The target is small ribosomal subunit protein uS15 from Picrophilus torridus.

Target sequence: MARMHTRKRGRSGSKRIEVRERPSWIQYSDDEIKEMIVKMRKQGMTKSMIGIRLRDQYAIPGTRPVLHMKLGQVLKENNLESDVPEDLQALIERYKRAMKHLSLNKHDMNNKRKAQLIMSKMLRLIRYYKRTSRLPQDWSLERVLQ

Starting minibinder: NEERERRRREIIENNARQIRLFIKMFLELYQMSVEAGESEESLREFTRDNIGLLRELLEDMREELEAVQ

Here is the predicted structure of the unmutated complex.
């Protein structure tokens, strides 16, 4: 028999309460938060940028008080723990913007040339980072561009 | 030995995946250029530059395989 002898008291405890409670203002489920993290990581965001985005845009103070997991652990469970170096991340974002613009303005030859240059830079930088172990050998640009 | 052969296969697989993505990205931009009416000379130059990049990727893979020894 599960005995529920806990009584609801007015919030008497300003003392050390060891109850780990999810902040009440969080509008997202644990699964939704994990999906946000995975999506941001697949877009190439660093752990630091993901943490900032969660805090500033979604009012999520951190993964530990909400998910009871470190951000790195969430990423590790999804095989996404590695950070993308900042310069590669910037190129990926520029490429996505250029390709989105081209889908809407197919005759913009200057923007097509920019996309070509960004593509070549990304590929060379990825090779460099894999060779110097700054990216895992199984890291995939395709996952980030999807 | 078998460990060395496994590492060589991983190198080939990873590079092949990246080369396939490069070809997909190149073909996408090439198709957009054709639809935009770019000149034959412009298309040829674009293709030549990307063949150069492909050659670089293949050479890097060859060097990577040699380093595994």
């Amino acid at each position: 028999m599960a005995r529920m002898h806990t009584r609801k008291r007015g919030r008497s405890g300003s003392k050390r309460i060891e109850v780990r409670e999810r902040p009440s203002w969080i509008q997202y489920s644990d699964d939704e938060i994990k999906e946000m993290i995975v999506k941001m990581r697949k877009q190439g965001m660093t752990k630091s940028m993901i943490g900032i985005r969660l805090r500033d845009q979604y009012a999520i103070p951190g993964t530990r008080p909400v998910l009871h997991m470190k951000l790195g652990q969430v990423l590790k469970e999804n095989n996404l723990e590695s950070d993308v170096p900042e310069d590669l991340q910037a190129l990926i974002e520029r490429y996505k913007r250029a390709m989105k613009h081209l889908s809407l303005n197919k005759h913009d030859m200057n923007n097509k040339r920019k996309a070509q240059l960004i593509m070549s830079k990304m590929l060379r930088l990825i090779r460099y980072y894999k060779r110097t172990s700054r990216l895992p050998q199984d890291w995939s640009l395709e996952r980030v561009l999807q | 030995n078998e460990e060395r052969e496994r590492r060589r296969r991983e190198i080939i697989e990873n590079n092949a995946r990246q080369i396939r993505l490069f070809i997909k990205m190149f073909l996408e931009l090439y198709q957009m250029s054709v639809e935009a009416g770019e000149s034959e000379e412009s298309l040829r130059e674009f293709t030549r530059d990307n063949i150069g990049l492909l050659r670089e990727l293949l050479e890097d893979m060859r060097e990577e395989l040699e380093a595994v020894q």

All structures and binding outcomes described here were computed, not measured.

## Round 1: S33W and E38M

S33W in helix 1 and E38M in the loop together ranked far worse than the start. S33 had hydrogen-bonded to target K112, while E38 had formed a salt bridge with that lysine and rested against target M109. The variant could not be placed reliably. Removing both polar partners of the lysine may have been responsible, as may the bulk of tryptophan.

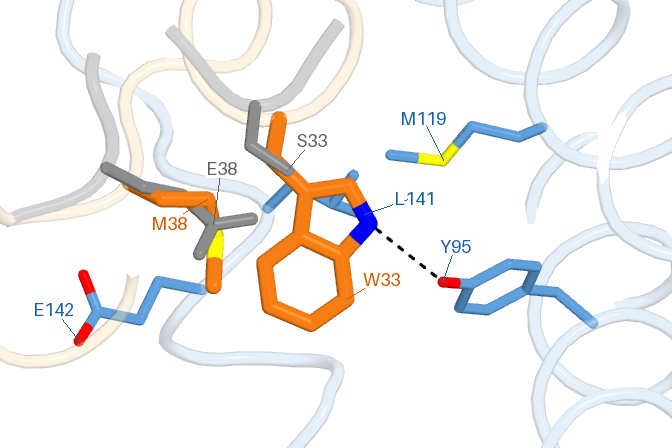
S33W and E38M, with the old binder laid onto the new pose, old side chains in gray, new ones in orange, and target Y95, M119, L141 and E142 in blue. These views use one predicted model apiece and draw its polar contacts as dashes; the text goes by what most predictions agree on, which may be fewer bonds.

## Round 2: F46S and D60G

With F46S and D60G, both in helix 2, the ranking was essentially unchanged, and the start was retained. Serine replaced the ring's contact with target Q116 by a hydrogen bond, and glycine traded a salt bridge to target R127 for a backbone hydrogen bond. These new bonds may have offset the losses.

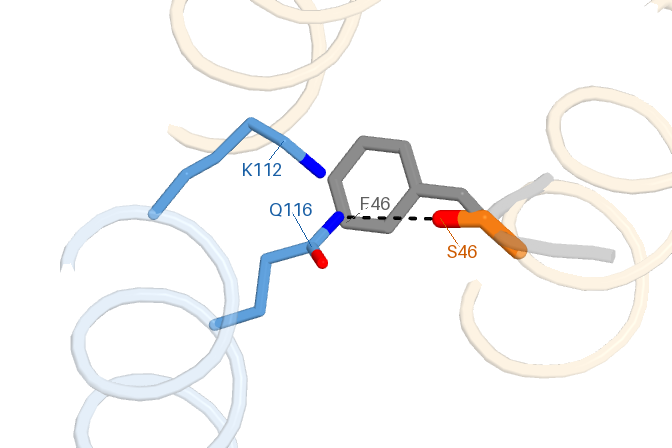
F46S beside target K112 and Q116.

## Round 3: Q18M and L29A

The helix 1 edits Q18M and L29A were computed to be highly favorable, giving a new best design so far. Q18 had only grazed the target, whereas M18 settled against target L123, I126 and R127. Position 29 left target M99 and M119 for K112, and the binder shifted. Methionine plausibly suited its largely nonpolar patch, and alanine may have allowed the shift, but neither edit was tested alone.

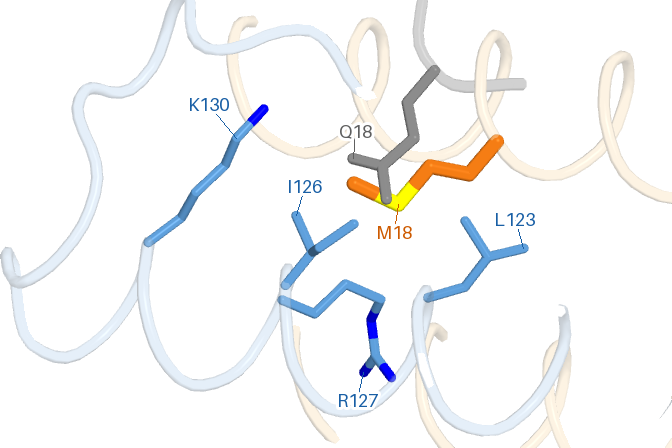
Q18M among target L123, I126, R127 and K130.

## Round 4: S42Q and F46Q

Placing S42Q and F46Q in helix 2 gave a design predicted to bind far more weakly than the best design so far. S42 had been peripheral, but F46 had lain across target M109, K112, R113 and Q116. No dependable pose emerged. Losing the ring is a tempting explanation, although serine had been tolerated there before the binder shifted.

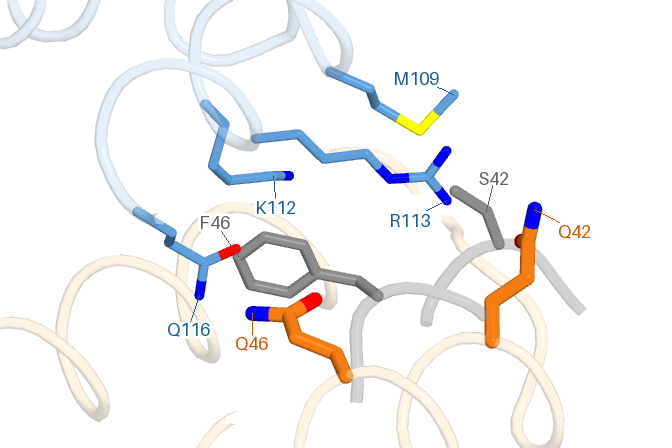
S42Q and F46Q with target M109, K112, R113 and Q116.

## Round 5: M25Y and A29F

M25Y and A29F, a turn apart on helix 1, ranked far worse. M25 had only skimmed target Y95, M99, Q116 and M119, and A29 had sat against target K112. Two aromatic rings may have crowded this face of the helix, though the modelled complex was too uncertain to show it.

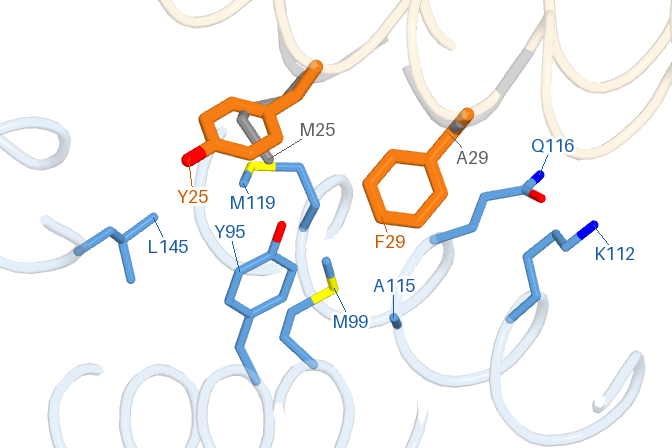
M25Y and A29F, with the old binder laid onto the new pose, near target Y95, M99, K112 and M119.

## Round 6: F22R and M61D

The variant carrying F22R in helix 1 and M61D in helix 2 was expected to be a much weaker binder. R22 kept the contact F22 had made with target L123 and added hydrogen bonds to target Q116 and S120. D61 replaced methionine's packing against target R127 with a salt bridge, while binder M18 lost target I126 and R127. The new polar bonds probably did not repay the cost of partly burying two charges.

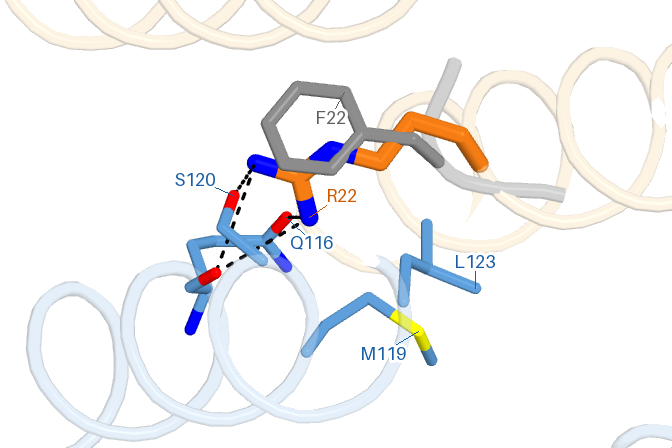
F22R with target Q116, M119, S120 and L123.

## Round 7: E10Q and E38L

E10Q in helix 1, paired with E38L in the loop, was computed to be strongly unfavorable. Q10 made fuller contact with target Q137, and L38 lay against target H107 instead of M109. Binder S33 also lost target M109, and binder E45 lost its salt bridge to target R113. Removing two acids may have hurt against so basic a surface, but the local contacts do not explain a drop this large.

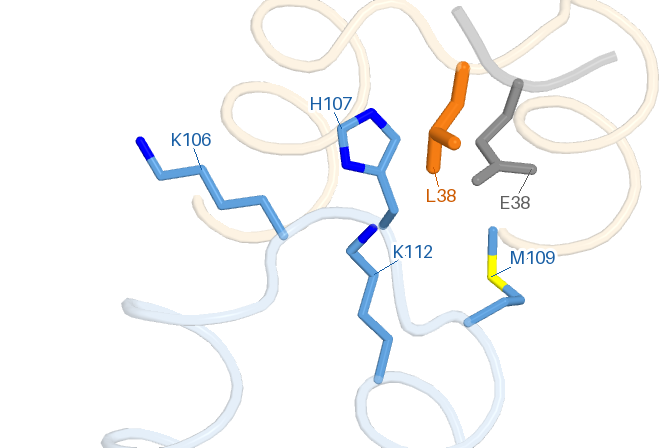
E38L near target K106, H107, M109 and K112.

## Round 8: D60Y and E64Q

Introducing D60Y and E64Q late in helix 2 made the design rank far worse. D60 had formed a salt bridge with target R124, and E64 with target R127 and R131. Neutral replacements could not preserve these, and no trustworthy pose was found. The earlier tolerance of D60G points toward the charge at 64 or tyrosine's bulk, though that result came from a different background.

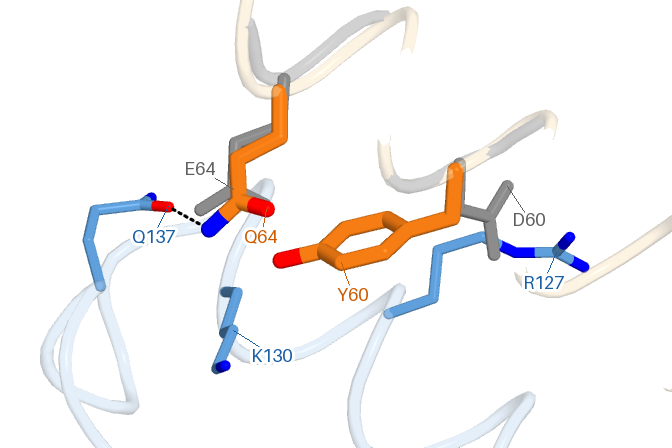
D60Y and E64Q, with the old binder laid onto the new pose, and target R127, K130 and Q137.

## Round 9: M32I and E64D

M32I in helix 1 and E64D in helix 2 left predicted binding about level and were not kept. I32 still touched target K106 and K112 but no longer reached L102. D64 preserved the salt bridges to target R127 and R131, suggesting that charge mattered more there than length.

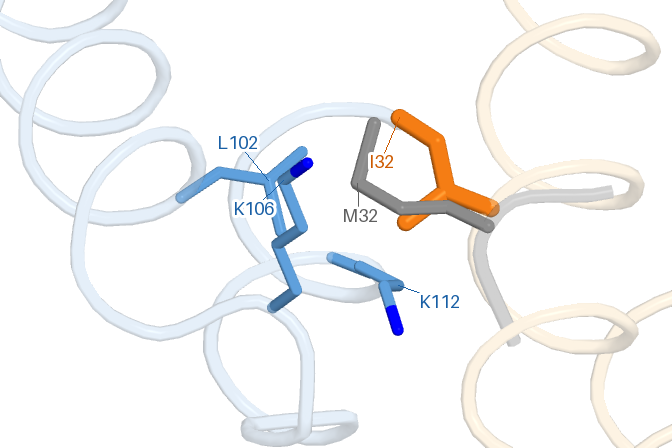
M32I beside target L102, K106 and K112.

## Round 10: S33I and A36L

With S33I and A36L at the end of helix 1, the design was predicted to bind far more weakly. S33 had touched target M109 and hydrogen-bonded to target K112, while A36 had nestled against target H107. The variant had no well-defined placement. As with S33W, larger side chains may not have fitted here, although neither round isolated position 33.

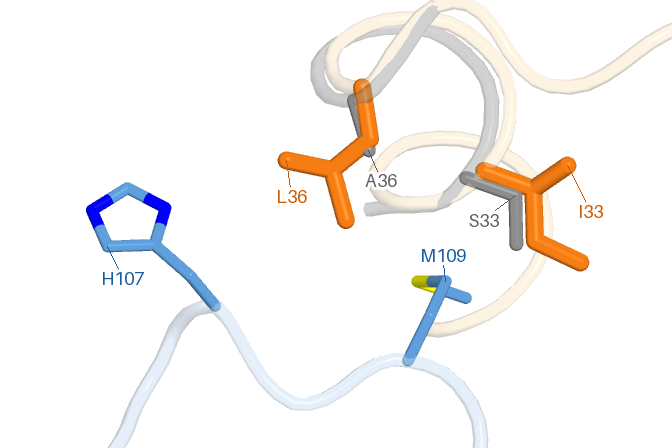
S33I and A36L, with the old binder laid onto the new pose, near target H107 and M109.

## Round 11: M25K and E28I

M25K and E28I in helix 1 ranked better, and both joined M18 and A29 in the best design so far. Like the methionine, K25 only brushed target Y95, Q116 and M119, and position 28 made no lasting contact before or after. Binder K24, however, gained a salt bridge to target E142. The benefit may have been indirect, perhaps because E28 no longer competed for that lysine from a turn away.

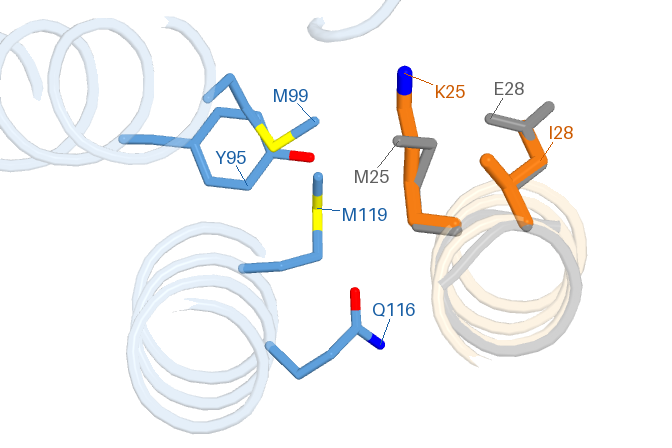
M25K and E28I with target Y95, M99, Q116 and M119.

## Round 12: N15T and S42I

The pairing of N15T in helix 1 and S42I in helix 2 was computed to be roughly neutral and was not carried forward. T15 maintained asparagine's hydrogen bond to target R127, and I42 leaned on target M109, which serine had scarcely reached. Losses elsewhere, including binder F22 against target M119, may have cancelled any gain.

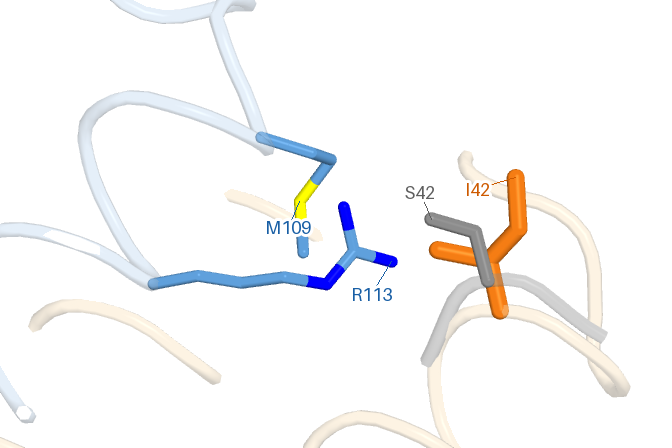
S42I beside target M109 and R113.

## Round 13: N14E and N15Y

N14E and N15Y in helix 1 ranked slightly better and entered the best design so far. Position 14 gave up a hydrogen bond to target Q137 for contact with target R127 and a salt bridge to K130. Y15 lay against target R127 where asparagine had hydrogen-bonded. An acid and an aromatic ring both suit a basic patch, so either could have supplied the small gain.

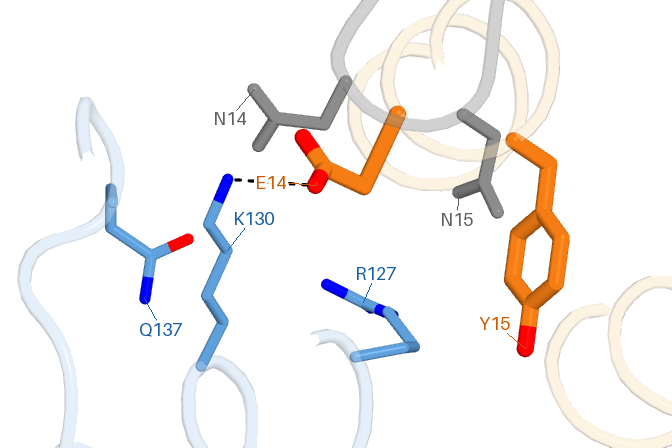
N14E and N15Y with target R127, K130 and Q137.

## Round 14: I28F and E45R

After I28F in helix 1 and E45R in helix 2, the design ranked about the same, so neither edit was adopted. Both positions had lacked steady contacts. F28 now reached target M99, while R45 brought a positive charge close to target R113. Added packing and repulsion may have balanced.

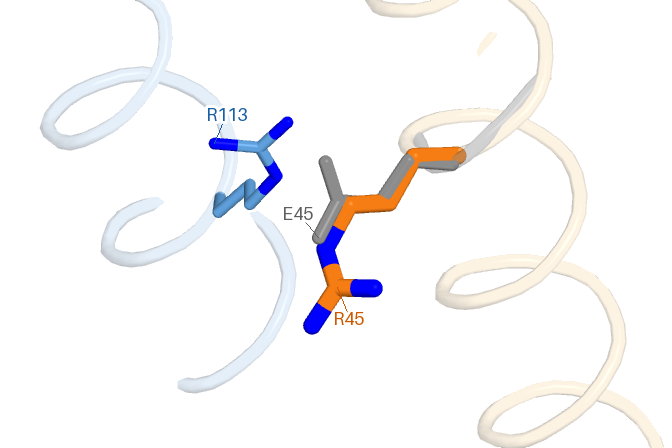
E45R near target R113.

## Round 15: K25H and E38R

K25H in helix 1 and E38R in the loop made little difference to predicted binding, and the best design so far stood. H25 kept lysine's contact with target M119 and added a hydrogen bond to target Y95. R38 stayed against target M109 and hydrogen-bonded to the backbone of target H107. Position 38 therefore did not seem to require an acid.

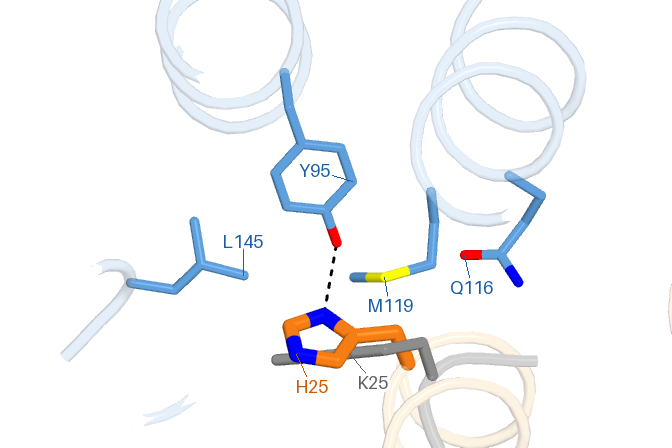
K25H among target Y95, Q116, M119 and L145.

## What the predictions favor

The best design overall carried Q18M, L29A, M25K, E28I, N14E and N15Y. It ranked far better than the start, and its interface was modelled with confidence.

Its sequence: NEERERRRREIIEEYARMIRLFIKKFLIAYQMSVEAGESEESLREFTRDNIGLLRELLEDMREELEAVQ

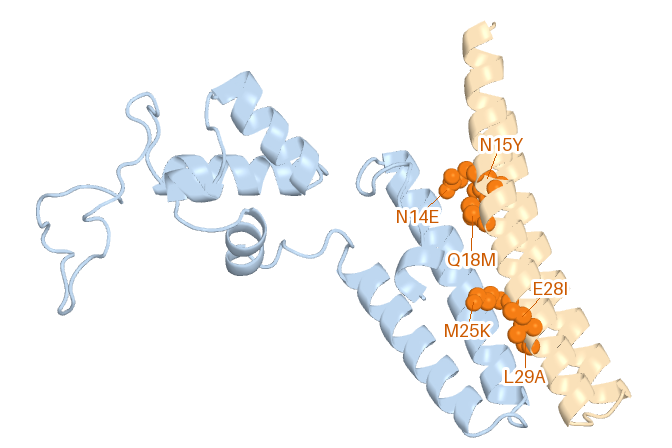
The whole final complex, with the target in pale blue, the binder in pale orange and side chains that differ from the start as orange spheres.

The predictions favor a nonpolar center, with binder M18, F22 and L57 around target L123, binder L21 against target M119 and L141, and binder F46 and L53 beside target Q116. Around it they favor complementary charges. Binder E14, D49, E56, D60 and E64 face target K130, R113, R124, R127 and R131, while binder K24 meets target E142. Either acid appears to serve at 64, and tyrosine at 15 can lie against target R127.

Toward the binder's loop, the preferred designs keep small residues at 29, 33 and 36, with S33 hydrogen-bonding to target K112, and a long, charged side chain at 38. Positions 25 and 28 allow more variety. On the evidence of paired edits, the things to avoid are added bulk at those small positions, charges at 22 and 61 together, a nonpolar residue at 38, and losing both acids at 60 and 64.